Shaping a nanobody against a DUF4315 domain-containing protein

A glutamine, one of several along a helical face, sits in the middle of the site this nanobody covers on a DUF4315 domain-containing protein from Eubacteriales. Nothing here is measured: structures and binding outcomes alike are computed predictions.

Target: MQRITHRENGAITVTDAAQAAEKLARFEDLCEQLEAQQEQIGAQLAALRAAGKEKTARFRELMGQKLVNASTIGLLKGSGLL

Starting nanobody: QVQLQESGGGLVQAGGSLRLSCAASGTIIGLNDSGWYRQAPGKERELVASITSLGDIKYADSVKGRFTISRDNAKNTVYLQMNSLKPEDTAVYYCAVILPPTRSRPSGKDYWGQGTQVTVSS

Numbering is sequential along each chain, not an antibody scheme. That central glutamine is the target's Gln37, met by the nanobody's CDR1 and CDR2 loops, while CDR3 lies over the target's Glu32. Each step edits the template, the best nanobody so far, and is compared with it.

Step 1. Characterise the binding outcome of asparagine in place of Leu54.

Prediction: Greatly impaired binding. This CDR2 leucine rests against the target's Gln37, Gln40, Ile41 and Gln44, and its backbone hydrogen-bonds to Arg58. The variant has no reliable pose, probably because a small polar amide replaces that greasy contact poorly. The template stays.

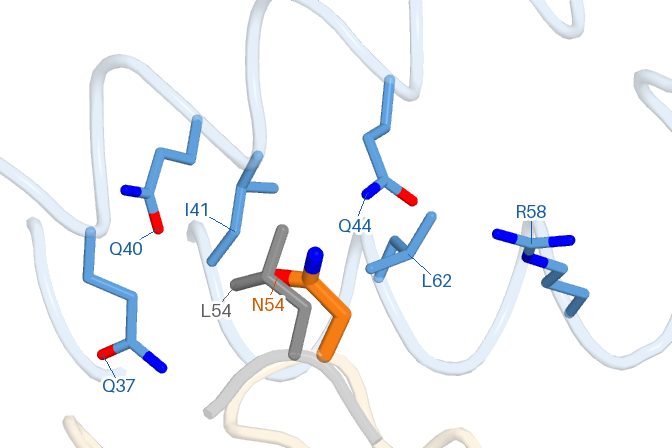
Asparagine in place of Leu54 near the target's Gln37, Gln40, Ile41 and Gln44, with the old side chain gray, the new orange and target residues blue. These views use one predicted model apiece and draw its polar contacts as dashes; a bond that most other predictions lack is treated as absent in the text.

Step 2. With tryptophans in place of Gly55 and Asp56, how does the binder compare with the template?

Prediction: It binds far worse. In CDR2, Gly55 grazes the target's Arg58 and Asp56 forms a salt bridge with it. The variant cannot be placed confidently and is dropped; bulk, lost charge or both may be responsible.

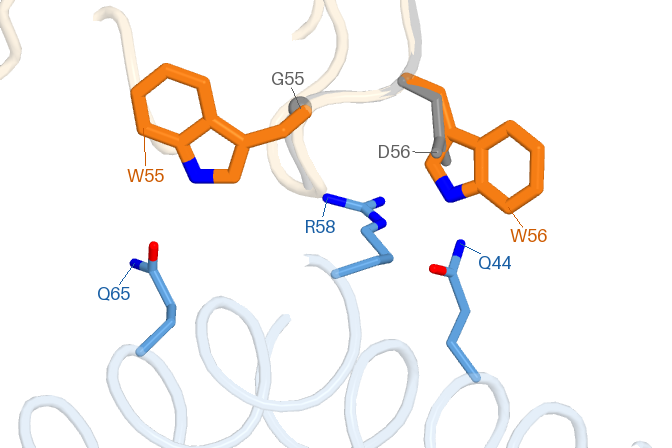
Tryptophans in place of Gly55 and Asp56, laid onto the earlier pose near the target's Gln44, Arg58 and Gln65.

Step 3. Is there any binding benefit from tyrosine in place of Gly26 and lysine in place of Arg105?

Prediction: No benefit, no harm. In CDR1, ring packing on the target's Arg26 replaces a backbone hydrogen bond, perhaps an even trade. The CDR3 lysine, like the arginine, only brushes the target's Asp29. Neither edit is kept.

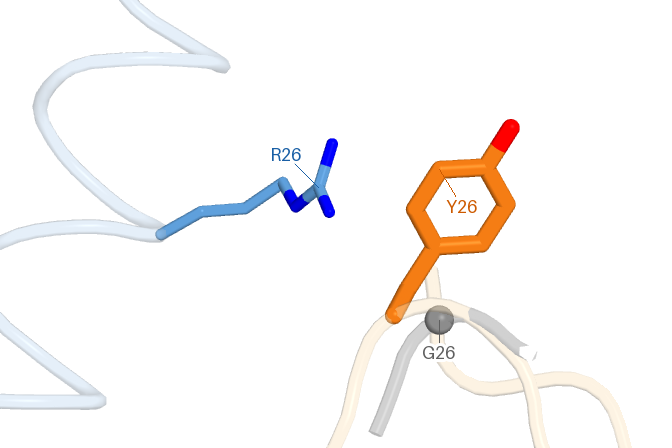
Tyrosine in place of Gly26 beside the target's Arg26.

Step 4. Would you expect threonine in place of Gly55 and valine in place of Leu99 to loosen the binder's hold?

Prediction: Yes, it loosens. The old residues only skim the target's Arg58 and Gln33, respectively, and the variant has no dependable pose. Branching next to the backbone may strain either loop. The template stands.

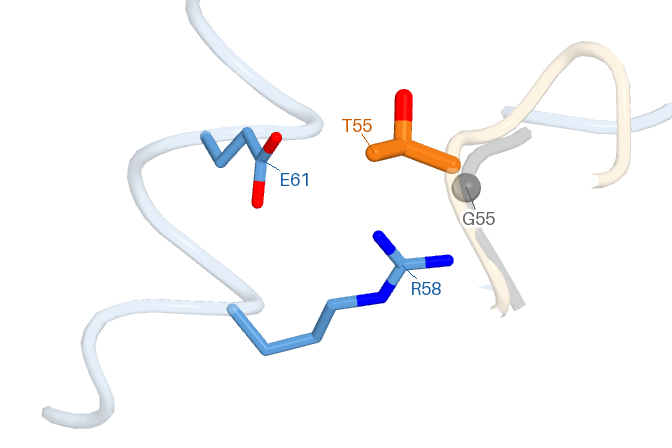
Threonine in place of Gly55 near the target's Arg58 and Glu61.

Step 5. Is binding preserved with arginine in place of Leu99 and threonine in place of Pro100?

Prediction: Preserved and improved. Both CDR3 positions still touch the target's Gln33 only lightly, with Thr100 also brushing Gln40, but the binder's Thr102 now packs against Gln33. The pair may let the loop settle closer. Both edits enter the template.

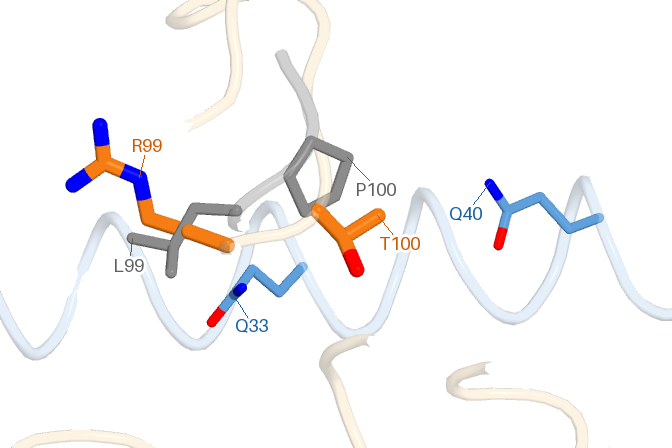
Arginine in place of Leu99 and threonine in place of Pro100 near the target's Gln33 and Gln40.

Step 6. Characterise the outcome of isoleucine in place of Leu31, serine in place of Gly55, phenylalanine in place of Arg99 and aspartate in place of Ser104.

Prediction: Impaired binding. Ile31 keeps leucine's contacts, Ser55 stays marginal, and Phe99 gains packing on the target's Asp29 and Gln33. However, the binder's positions 102 and 104 lose their hydrogen bonds to the target's Glu32, and its Arg105 loses a salt bridge to Asp29. This acidic patch plausibly repels Asp104. Nothing is kept.

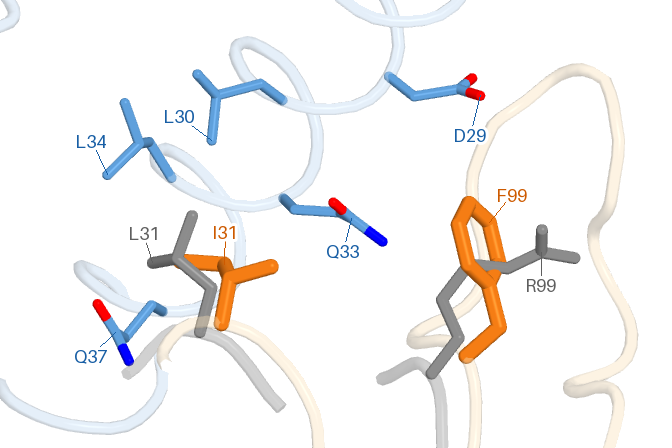
Isoleucine in place of Leu31 and phenylalanine in place of Arg99 near the target's Asp29, Gln33, Leu34 and Gln37.

Step 7. With only tyrosine in place of Gly26, how does the binder compare with the template?

Prediction: It binds comparably. A glancing contact with the target's Arg26 becomes ring packing, which apparently adds little at this end of the site. Glycine stays.

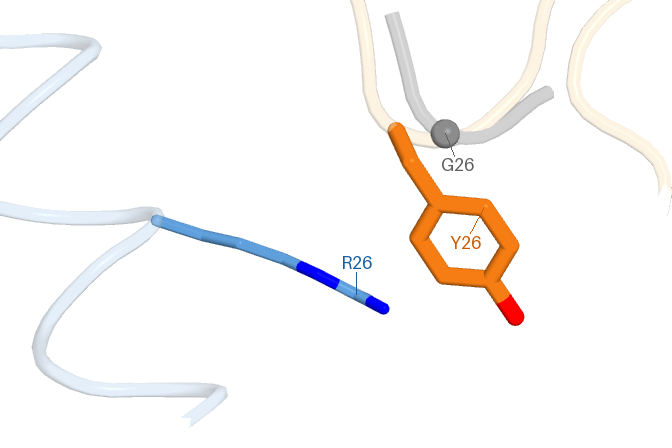
Tyrosine in place of Gly26, with the target's Arg26.

Step 8. Does lysine in place of Gly30 bring any benefit?

Prediction: Yes, binding improves. This CDR1 position keeps its backbone hydrogen bond to the target's Gln37 and adds side-chain bonds to Gln37 and Asn69. Lysine's reach and donor tip seem well suited to these amides. The binder's Leu54 also gains a backbone bond to the target's Gln65. Lys30 joins the template.

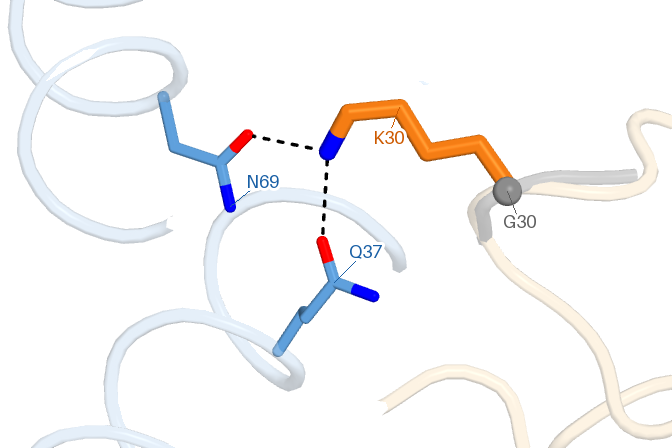
Lysine in place of Gly30 with the target's Gln37 and Asn69.

Step 9. Would aspartate in place of Lys30, histidine in place of Ser53, glycine in place of Leu54 and asparagine in place of Thr100 loosen the hold?

Prediction: Yes, greatly. No credible pose emerges. The old residues at 30, 53 and 54 all engage the target's Gln37, so losing lysine's donor and leucine's bulk together is a likely cause. The template is unchanged.

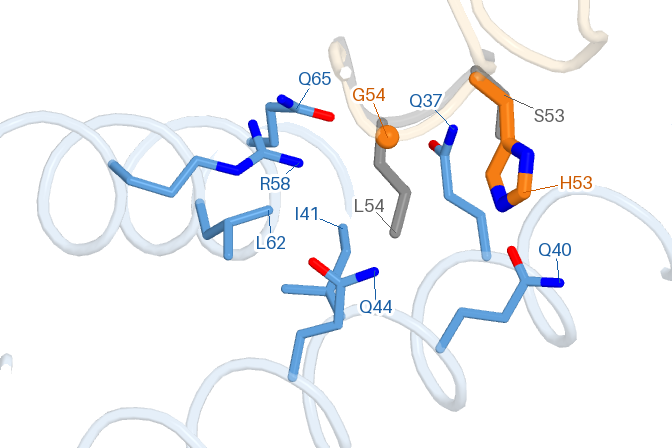
Histidine in place of Ser53 and glycine in place of Leu54, laid onto the earlier pose near the target's Gln37, Gln40 and Ile41.

Step 10. Is binding preserved with alanine in place of Ser107?

Prediction: Yes, essentially preserved. Neither residue at this CDR3 position makes lasting contact with the target, so the hydroxyl appears dispensable. The edit is not adopted.

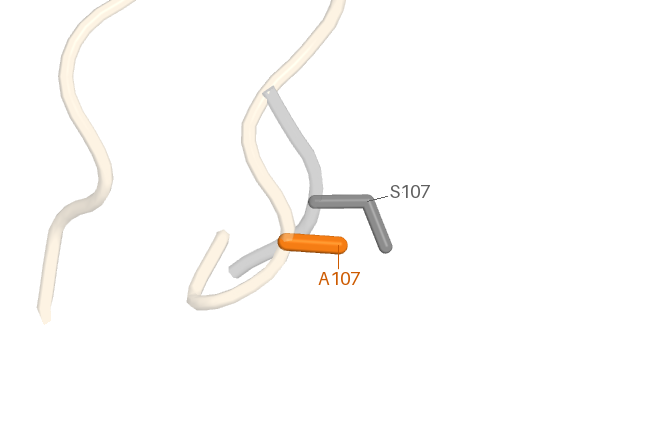
Alanine in place of Ser107, with no target residue close enough to draw.

Step 11. Characterise the outcome of glutamine in place of Asn32, arginine in place of Leu54, and asparagines in place of Arg99 and Ser104.

Prediction: Severely impaired binding. The binder's Gln32 retains a hydrogen bond to the target's Gln33, and Asn99 remains peripheral. Arg54 gains bonds to the target's Gln40 and Gln44 but brings positive charge close to Arg58. Meanwhile, CDR3 loses its hydrogen bonds to the target's Glu32. Repulsion and lost bonds probably outweigh the gains, and the set is discarded.

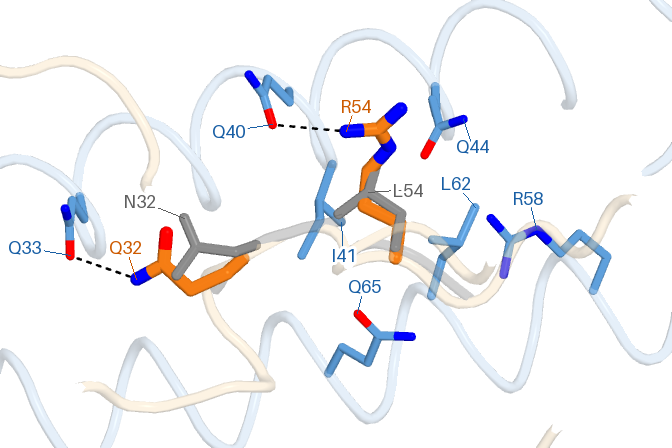
Glutamine in place of Asn32 and arginine in place of Leu54 near the target's Gln33, Gln40, Gln44 and Arg58.

Step 12. With glycine in place of Lys30, proline in place of Thr100, lysine in place of Arg103 and alanine in place of Ser107, how does the binder compare?

Prediction: It binds much worse than the template. Gly30 gives up the side-chain bonds to the target's Gln37 and Asn69, consistent with step 8 in reverse. Pro100 no longer brushes the target's Gln40, Lys103 loses a faint contact with Glu32, and Ala107 stays clear. Any of these may contribute, and none is kept.

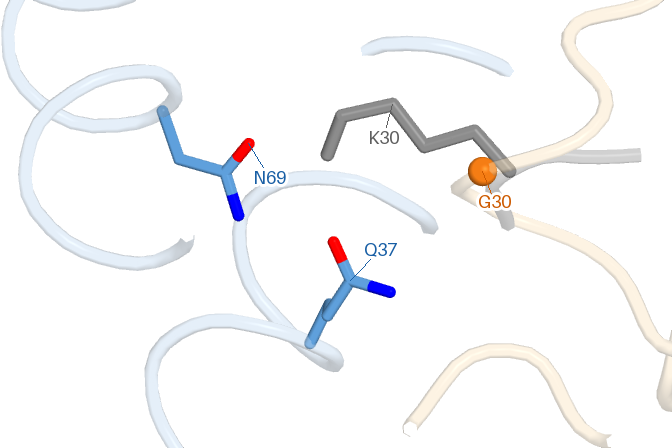
Glycine in place of Lys30 near the target's Gln37 and Asn69.

Step 13. Is anything gained from phenylalanine in place of Gly26 and threonine in place of Ser53?

Prediction: Nothing, the pair is a serious liability. Phe26 packs against the target's Arg26, as tyrosine does harmlessly. Suspicion therefore falls on Thr53 in CDR2, which loses serine's backbone bond to the target's Gln37, although that edit is not tested alone. The template stays.

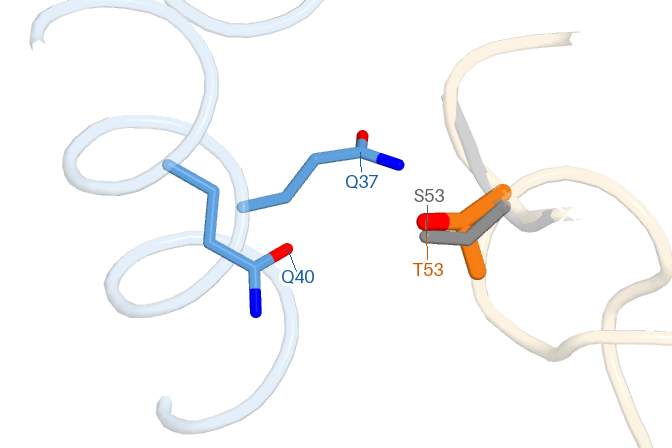
Threonine in place of Ser53 near the target's Gln37 and Gln40.

Step 14. Would glycine in place of Leu31, isoleucine in place of Gly55, valine in place of Thr102 and phenylalanine in place of Arg105 loosen the hold?

Prediction: Yes, sharply. The edits remove the side chains that pack on the target's Leu34, hydrogen-bond to Glu32 and pair with Asp29, while adding bulk beside Arg58. The pose becomes uncertain, blame cannot be divided, and the variant is dropped.

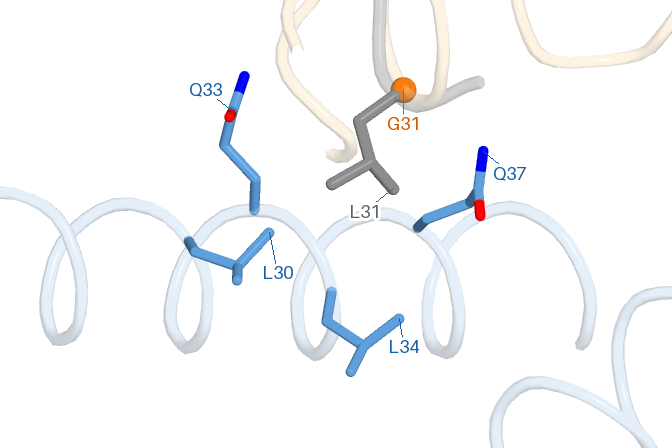
Glycine in place of Leu31, laid onto the earlier pose near the target's Gln33, Leu34 and Gln37.

Step 15. Is binding preserved with arginine in place of Ser104?

Prediction: No, it is reduced. Serine bonds to the target's Glu32 through both backbone and side chain. Arginine substitutes packing and a salt bridge, while the binder's Ser53 loses its backbone bond to the target's Gln37. Close fit seems to matter more here than opposite charge, so serine remains.

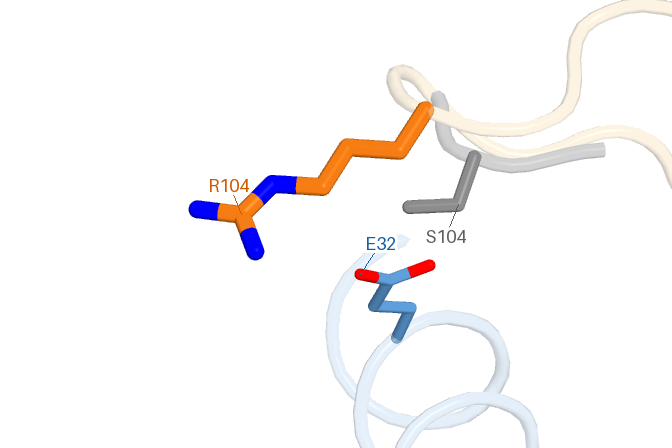
Arginine in place of Ser104 beside the target's Glu32.

Step 16. Characterise the binding outcome of lysine in place of Leu31.

Prediction: Greatly impaired binding. This CDR1 leucine nestles against the target's Gln33, Leu34 and Gln37, and with lysine no trustworthy pose is found. Burying a charge against Leu34 is probably costly. Leucine stays.

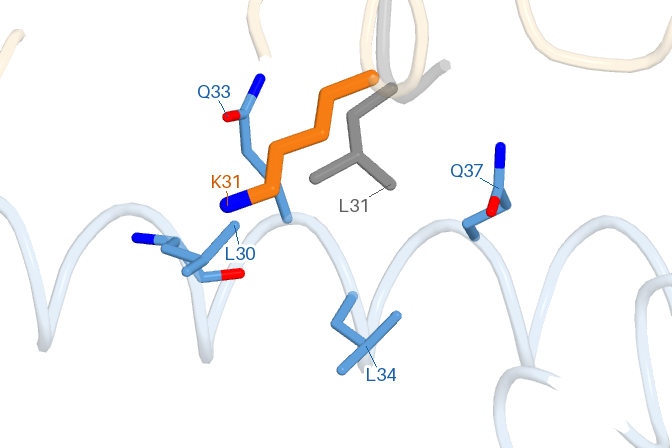
Lysine in place of Leu31, laid onto the earlier pose near the target's Leu30, Gln33, Leu34 and Gln37.

Step 17. With proline in place of Lys30 and serine in place of Leu54, how does the binder compare with the template?

Prediction: It binds far worse. Proline has no donor for the target's Gln37 or Asn69, and serine offers little to pack against Ile41. Either could explain why the variant lacks a settled pose. Both are rejected.

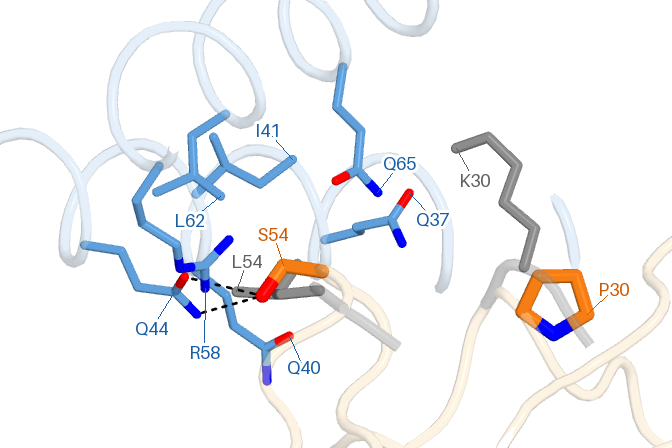
Proline in place of Lys30 and serine in place of Leu54 near the target's Gln37, Ile41 and Arg58.

Step 18. Is there any benefit from tyrosine in place of Gly26, asparagine in place of Ile28, lysine in place of Arg105 and valine in place of Asp110?

Prediction: Yes, binding improves. Tyr26 packs on the target's Arg26, Lys105 keeps the salt bridge to Asp29, and Leu54 now reaches the target's Leu62. Yet Asn28 loses packing on the target's Leu30, Ser53 loses its bond to Gln37, and Val110 makes no lasting contact. The contacts do not clearly explain the gain. All four edits enter the template.

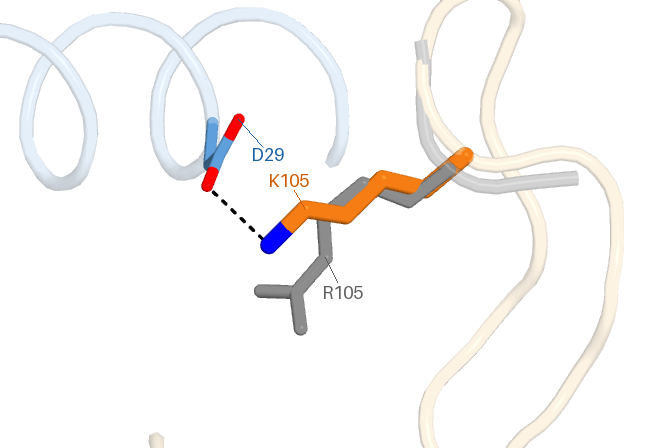
Lysine in place of Arg105 beside the target's Asp29.

Step 19. Would arginine in place of Lys30, isoleucine in place of Leu54, lysine in place of Arg99 and valine in place of Thr100 loosen the hold?

Prediction: Yes, it loosens. Arg30 still reaches the target's Asn69 but loses the side-chain bond to Gln37. Ile54 loses packing on the target's Leu62 and the backbone bond to Gln65, while positions 99 and 100 stay marginal. Although Ser53 gains hydrogen bonds, these similar side chains seem to fit less well. The template stands.

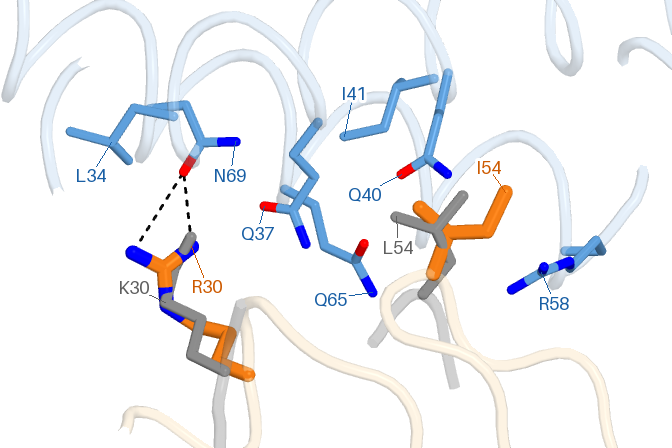
Arginine in place of Lys30 and isoleucine in place of Leu54 near the target's Gln37, Ile41, Gln65 and Asn69.

The best design is the template from step 18, carrying Tyr26, Asn28, Lys30, Arg99, Thr100, Lys105 and Val110. It is predicted to bind far better than the start, with moderate confidence in the modelled interface.

Final nanobody: QVQLQESGGGLVQAGGSLRLSCAASYTNIKLNDSGWYRQAPGKERELVASITSLGDIKYADSVKGRFTISRDNAKNTVYLQMNSLKPEDTAVYYCAVIRTPTRSKPSGKVYWGQGTQVTVSS

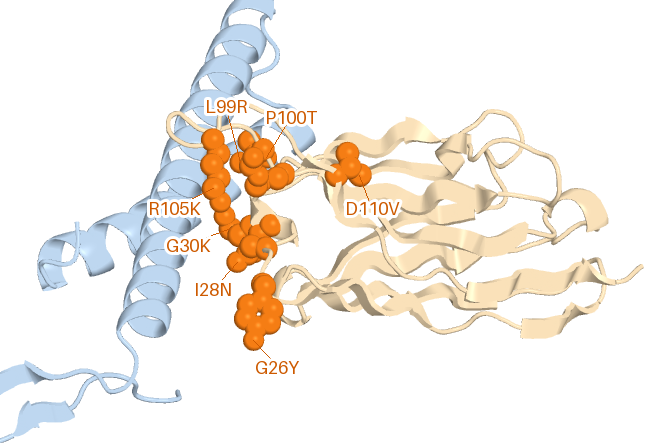
The whole final complex, with the target pale blue, the binder pale orange and side chains that differ from the start as orange spheres.

Against this target, the predictions favor two binder leucines flanking its Gln37: Leu31 against the target's Leu34, and Leu54 against Ile41 and Leu62. They favor lysine at binder position 30, donating hydrogen bonds to the target's Gln37 and Asn69. The binder's Asn32 bonds to the target's Gln33 and its Asp56 pairs with Arg58, though neither is tested alone. At the acidic patch, they favor small hydroxyl side chains at binder positions 102 and 104 for the target's Glu32, and a positive charge at 105 for Asp29. Arg99 and Thr100 are favored as a pair.

The predictions argue against polar or charged replacements for either leucine, and against arginine at 104 despite its salt bridge. Aspartate at 104 and larger residues at 53 or 55 also look unfavorable, although that evidence comes only from combined edits.